The target is the non-specific lipid-transfer protein AP10 from sunflower, Helianthus annuus.

Target sequence: ITCNDVTGNLTPCLPYLRSGGKPTPACCAGAKKLLGATRTQADRRTACKCAKTAAPQLKVRPDMASSLPGKCGISTSIPINPNVNCNTIP

Starting antibody Fv, with heavy (H:) and light (L:) chains each numbered sequentially: VH: QVQLVQSGAEVKKPGSSVKVSCKASGYTFGIHYIHWVRQAPGQGLEWMGIIYPKYSKTYYNQRFKGRVTITADESTSTAYMELSSLRSEDTAVYYCARDDDSLMSILYWGQGTLVTVSS VL: DIVMTQTPLSLSVTPGQPASISCRSSQSLLFDGIGNSLHWYLQKPGQSPQLLIYKASNRLSGVPDRFSGSGSGTDFTLKISRVEAEDVGVYYCMQDFLLPVTFGQGTKLEIK

A model of the two together, with the target as the first chain:
């Protein structure tokens, strides 16, 4: 998985991630696709690192990011916050 | 009502540091970005950096090369900007500012804090 | 960094006449689904900047309808259909498409 894959799948989520409200069906589809594409520990760690690099530059609100899985019906144990250590993700 | 109230004017010598405060009210402080912007006399606006207070997550303008530190205290709803190794060209009005969520743009500005650096 | 270029840098206008200010960005500011992350501010003498137009063309509530914004991508314009004395100040365009946030140089509007 590449950072272009990560950002490409999550691009439809940018309106939600910057302003709040509800994620669109396209956003949730991208989030689910990214989850399905990150099957290995290495993939999940790479996706984490990609997201941590891109999010501040795009002014993503961390609390919107942490709420995204729940609003899209996605179950995950991975912590979603800007201070996560990507090397600790299982 | 969102309000940003800044600390008072300061006079500093070259080589020292200044720490400007920005007390926020009327909203949930920790979950909104606070920007810092400065303006030298007769000059344009210059963005210095941003903080998300809940996580202390910052991003700085590279032009300040590590001289700027932005912090926040949720218990007092106050953001701080510290500029170190002051030079005469750091004489400016320093503003804090906050985005509006629905506009997705900076809407709320503090009143500004004049910092004068002179020998 | 995204460079924002304003023209003109100074504008002297007879009251009641139109004014136009151009802002050009070094790259597209258009977010699909959000619009253009380009905003216009007025700083009146001795005051903090105040938002006039957000996302290129949306007038903030309370801003007179003689102010209008247009443009997309890299080229943007602020127009004042009839300049009034209270419009005196410095106008800035600003992008928050990507950090660092950057401003245009400013356009000083004066009444002649």

All structures and binding outcomes described here are a model's predictions, and none has been measured in an experiment.

What does H:I50D do in CDR-H2? It lowers predicted affinity relative to the starting design. The isoleucine rests against target K59, and although an aspartate might seem a natural partner for a lysine, the model cannot place this variant with confidence. One possible reading is that this spot suits a nonpolar neighbour for the lysine's long hydrocarbon stem. H:I50 stays.

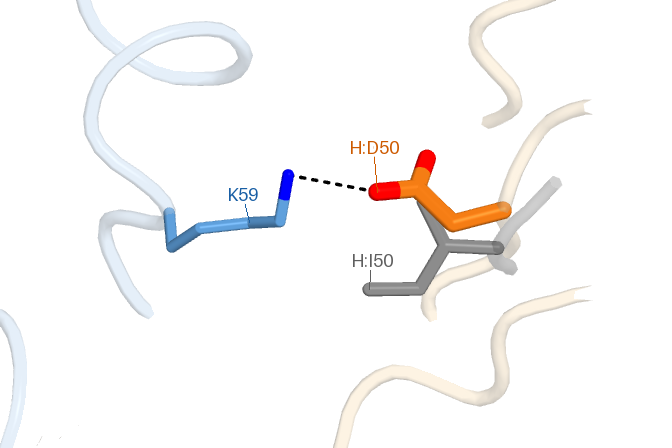
H:I50D beside target K59, with the old side chain in gray, the new one in orange and the target in blue. The close-ups each come from a single predicted structure, whose polar contacts are dashed; some don't hold up in repeat predictions, and the text doesn't count them.

How does the pair H:D101N/L:S37F fare? Predicted binding is stronger, and this becomes the best design so far. In CDR-H3, H:D101 forms a salt bridge with target R61, whereas the neutral asparagine lies against R61 and makes a backbone hydrogen bond to target S19. In CDR-L1, the serine only grazes target R18, and the phenylalanine brushes both R18 and L14.

The surroundings shift too. Among other changes, H:D99 gains a salt bridge to target R18 and H:Y55 a hydrogen bond to target D63, while H:I31 loses its hold on target R61 and D63. Neither edit can take the credit alone, and both carry forward.

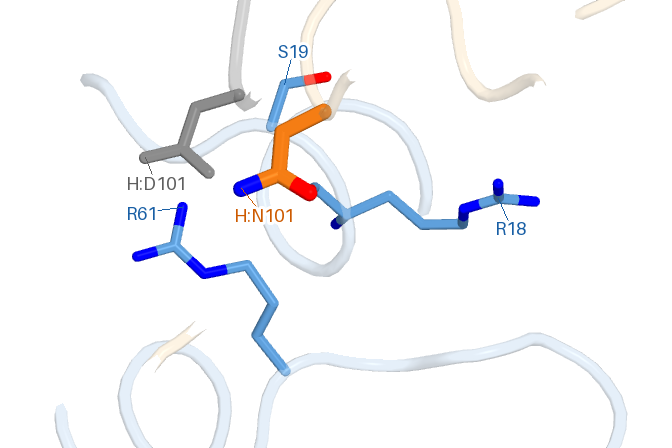
H:D101N with target R18, S19 and R61.

What happens with L:F97L in CDR-L3? Predicted affinity increases sharply, and the edit is kept. The phenylalanine has only glancing contact with target Q57 and L58, and the leucine is much the same, adding a light touch on target R18. Elsewhere, H:Y33 settles against target R61, H:Y59 against Q57 and H:M104 against S19, while H:D99 gives up its bridge to R18. The smaller side chain may let neighbouring loops seat better, but its own contacts do not explain so large a gain.

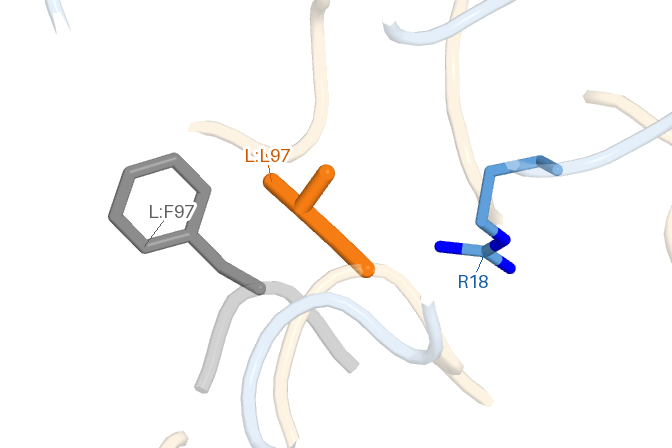
L:F97L with target R18.

What about H:Y33Q in CDR-H1? Predicted binding is much weaker than for the best design so far, so the tyrosine remains. It lies along target K59, V60 and R61 and hydrogen bonds to the V60 backbone. The glutamine variant yields no reliable bound structure. Glutamine can form hydrogen bonds too, so what it probably lacks is the reach and broad, flat surface of the ring.

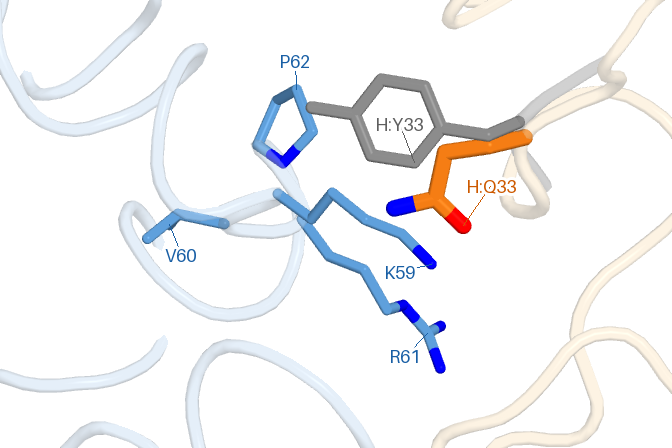
H:Y33Q alongside target K59, V60, R61 and P62.

How does CDR-L3 respond to L:L98F? Predicted affinity decreases steeply, and the edit is dropped. Leucine nestles against target Q57 and L58, while phenylalanine keeps only the L58 contact. Both side chains are hydrophobic, which suggests a problem of shape: a rigid ring may fit poorly where a smaller, branched side chain sits comfortably.

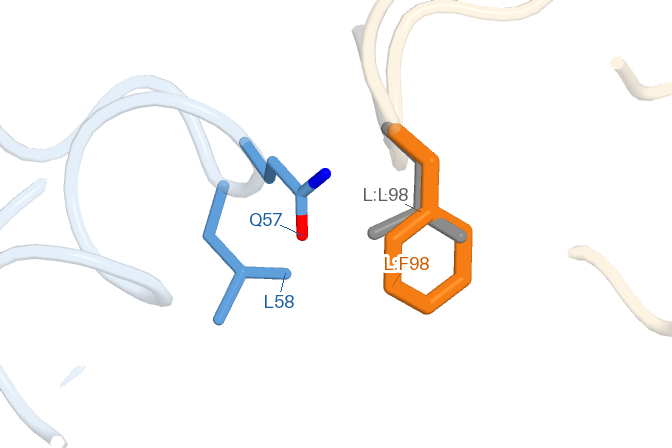
L:L98F with target Q57 and L58.

What comes of combining H:Y55D/H:M104G? Predicted affinity is far lower, and neither edit is retained. In CDR-H2, H:Y55 leans on target P62 and P82, hydrogen bonds to D63 and makes a backbone hydrogen bond to N83. In CDR-H3, H:M104 covers target R18 and S19.

The model finds no convincing placement for the variant. Aspartate would replace a ring suited to proline surfaces with a negative charge near target D63, and glycine removes the methionine side chain entirely. Either edit, or both, could be responsible.

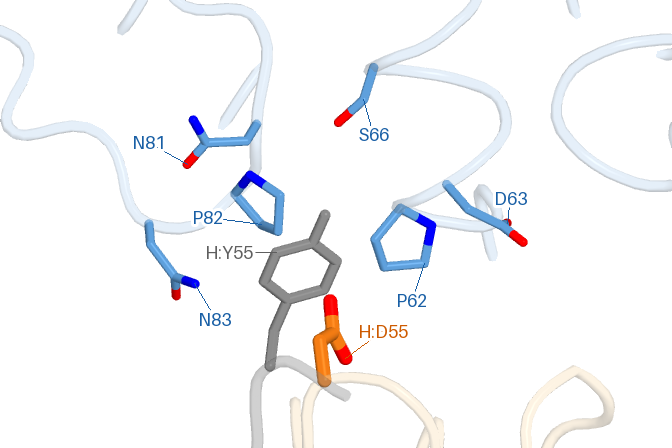
H:Y55D among target residues including P62, D63, P82 and N83.

Where does H:Y52F/H:N101D lead? To much weaker predicted binding, so both edits are set aside. Without its hydroxyl, the CDR-H2 ring still meets target R61 and P62 but loses its hydrogen bond and packing with D63. The H:K54 salt bridge and H:Y55 hydrogen bond to that same aspartate also vanish.

Meanwhile, the restored H:D101 recovers its salt bridge with target R61. The loss of the network around D63 is thus a plausible cause, though this paired change cannot separate the two edits.

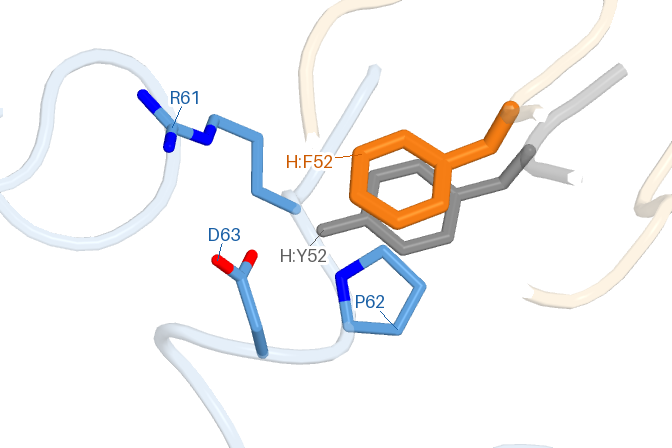
H:Y52F with target R61, P62 and D63.

What is the effect of L:F31H in CDR-L1? Predicted affinity is higher, making this the best design so far. The phenylalanine sits against T11 and L14 on a target helix. Histidine keeps the L14 contact, reaches target P15 and forms a hydrogen bond to the T11 backbone. The likely advantage is that it remains a flat ring while offering a polar nitrogen to the target's main chain.

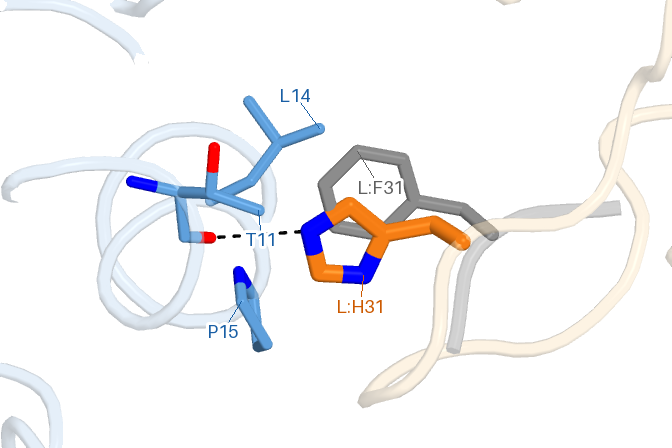
L:F31H beside target T11, L14 and P15.

How does H:I31M/L:L99Y compare? Predicted affinity decreases greatly, and the pair is discarded. H:I31 in CDR-H1 only skims target R61 and D63. L:L99 in CDR-L3 is more closely engaged, touching target Q57 and K59 and sharing a backbone-to-backbone hydrogen bond with Q57.

No trustworthy complex emerges for the variant. A bulky tyrosine might push those backbones apart, but the methionine could also contribute.

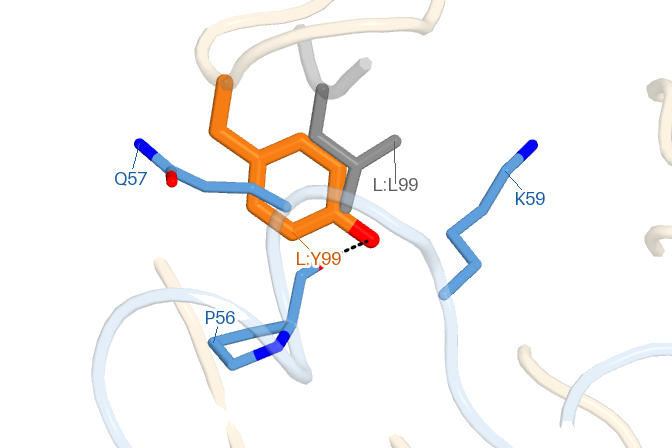
L:L99Y with target P56, Q57 and K59.

What does L:L98S do in CDR-L3? Predicted binding is weaker, so leucine stays. In the best design so far, it packs against target L58, whereas the short, polar serine makes only faint contact with target Q57. Elsewhere, L:H31 loses target P15 and H:N101 picks up target S19. Taken with the phenylalanine variant, this suggests that the position suits a medium-sized aliphatic side chain.

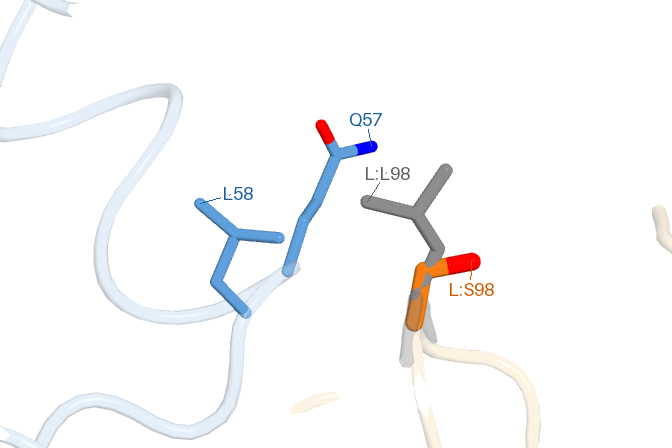
L:L98S with target Q57 and L58.

And L:D96G, in the same loop? Predicted affinity is much lower, and the edit is not kept. The aspartate forms salt bridges with target R18 and K59, along with a backbone hydrogen bond to R18. Glycine preserves the backbone bond but has no side chain to meet either positive charge. The result probably reflects the loss of a link that spans a helix and a loop of the target.

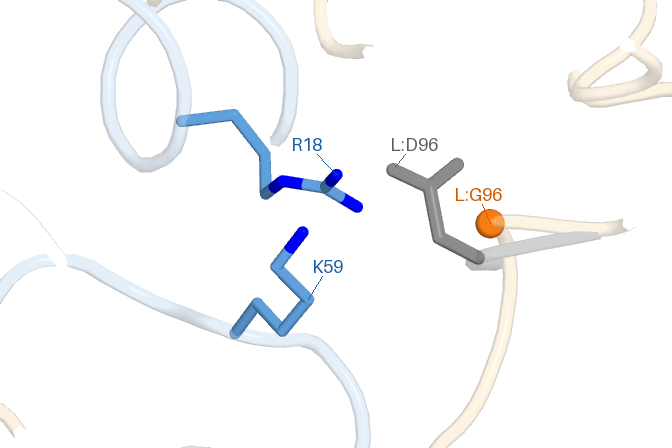
L:D96G with target R18 and K59.

What follows from H:I31W in CDR-H1? Predicted binding becomes far weaker, so isoleucine is retained. It hardly reaches target R61 and D63, while tryptophan packs directly against D63. However, H:Y52 loses its packing on that residue, H:K54 its salt bridge and H:Y55 its hydrogen bond. The large ring appears to crowd out CDR-H2, a reminder that a new contact can come at the expense of existing ones.

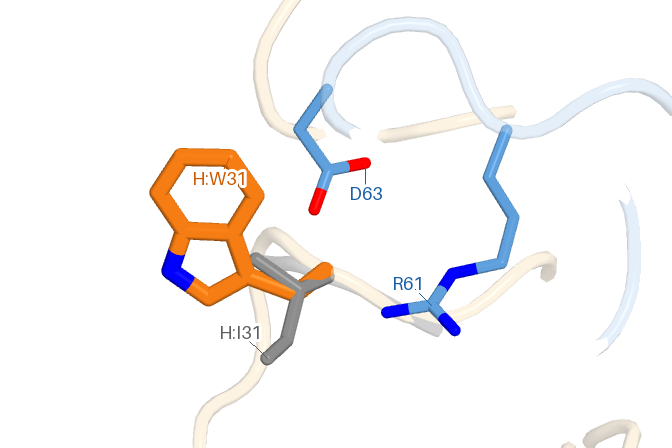
H:I31W beside target R61 and D63.

How does H:Y33D fare in CDR-H1? Predicted affinity decreases sharply, and the tyrosine again stays. As with glutamine, the model cannot settle on a bound arrangement. Although target K59 and R61 are positively charged, a short acid seems no substitute for a ring that lies against both and reaches the V60 backbone with a hydrogen bond. Both replacements point to the importance of tyrosine's size and shape.

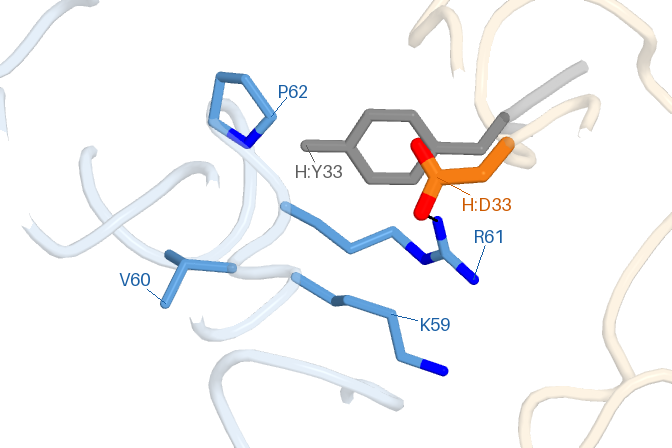
H:Y33D alongside target K59, V60, R61 and P62.

What happens when CDR-L3 carries L:D96Y? Predicted binding is much weaker, and the edit is left behind. The modelled complex is too uncertain for its contacts to be read. Tyrosine has no negative charge to reproduce the aspartate's salt bridges with target R18 and K59, and its bulk may add to the difficulty. Since tiny glycine also fares poorly, crowding is unlikely to be the whole story.

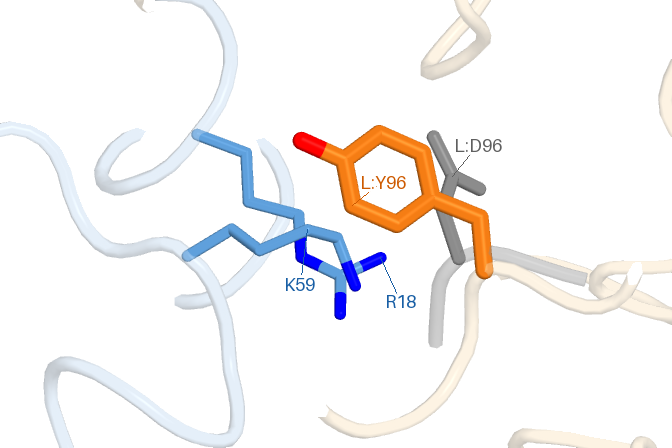
L:D96Y with target R18 and K59.

What about L:D96Q at the same position? Predicted affinity is again far lower, leaving aspartate in place. Glutamine retains the backbone hydrogen bond to target R18, and it both touches and hydrogen bonds to target K59, which also gains a hydrogen bond from H:H35. The salt bridges from this position are gone, however, as is the H:Y55 hydrogen bond to target D63. With small, aromatic and polar replacements all falling short, the negative charge is most likely what matters.

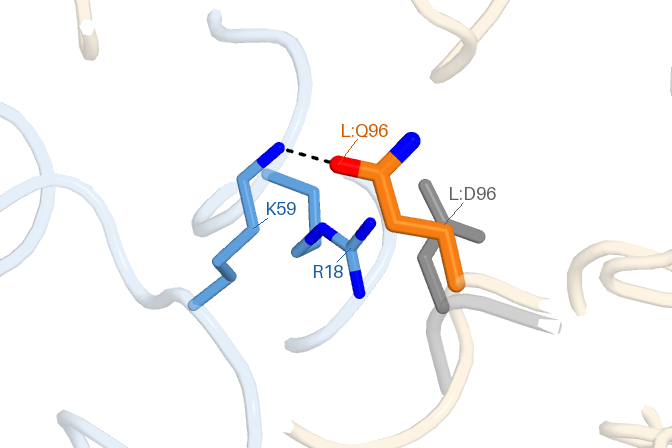
L:D96Q with target R18 and K59.

What does L:G35I do in CDR-L1? Predicted affinity increases, and the edit is kept. Glycine has no consistent contact with the target, whereas isoleucine rests on target P15, a natural nonpolar partner. Nearby contacts are redistributed: H:M104 also meets P15 and L:D32 reaches target T11, while L:H31 leaves P15 and L:I34 leaves both L14 and P15. The gain may come from this new arrangement as a whole.

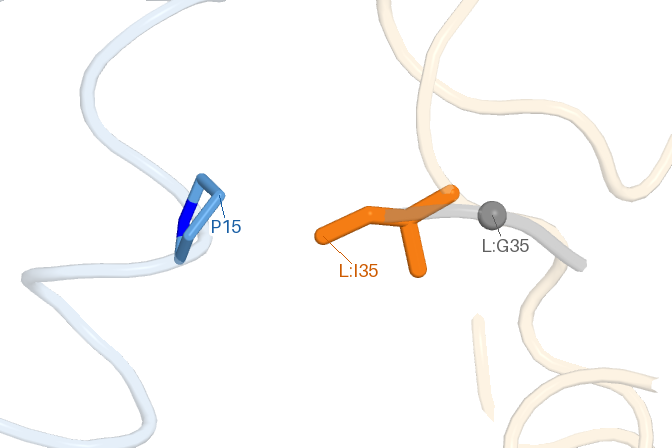
L:G35I beside target P15.

This variant is the best design overall. It carries H:D101N/L:F31H/L:G35I/L:S37F/L:F97L, has a confidently modelled interface, and shows much stronger predicted binding than the starting design.

Final sequence: VH: QVQLVQSGAEVKKPGSSVKVSCKASGYTFGIHYIHWVRQAPGQGLEWMGIIYPKYSKTYYNQRFKGRVTITADESTSTAYMELSSLRSEDTAVYYCARDDNSLMSILYWGQGTLVTVSS VL: DIVMTQTPLSLSVTPGQPASISCRSSQSLLHDGIINFLHWYLQKPGQSPQLLIYKASNRLSGVPDRFSGSGSGTDFTLKISRVEAEDVGVYYCMQDLLLPVTFGQGTKLEIK

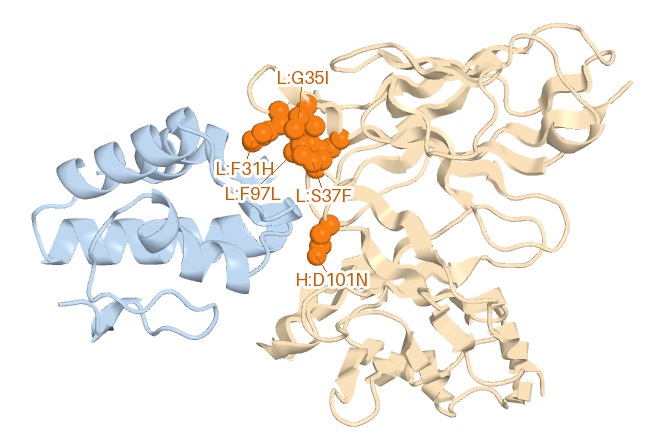
The whole final complex, with the target in pale blue, the binder in pale orange and side chains that differ from the start as orange spheres.

So what does AP10 want from a binder? The predictions favor a negative charge at L:D96, between target R18 and K59, and a tyrosine at H:Y33, along target K59 to R61. They also favor aliphatic side chains at H:I50 and L:L98, against target K59 and L58 respectively. Around target D63, they favor keeping the hydrogen bonds of H:Y52 and H:Y55 and the positive charge of H:K54, although no variant isolates these residues. The evidence for H:M104 and L:L99 likewise comes from paired edits.

Along the target helix from T11 to P15, the preferred residues are a hydrogen-bonding ring at L:H31 and a branched nonpolar side chain at L:I35. Leucine is strongly favored over phenylalanine at L:L97, and H:N101 and L:F37 are supported as a pair.

The predictions argue against neutralizing L:D96, removing the ring of H:Y33, shrinking L:L98 to serine, or putting a bulky aromatic at H:I31 or L:L98. They also disfavor adding an acid merely because a target lysine or arginine is close: at H:Y33 and H:I50, the favored side chains are those that pack against the target.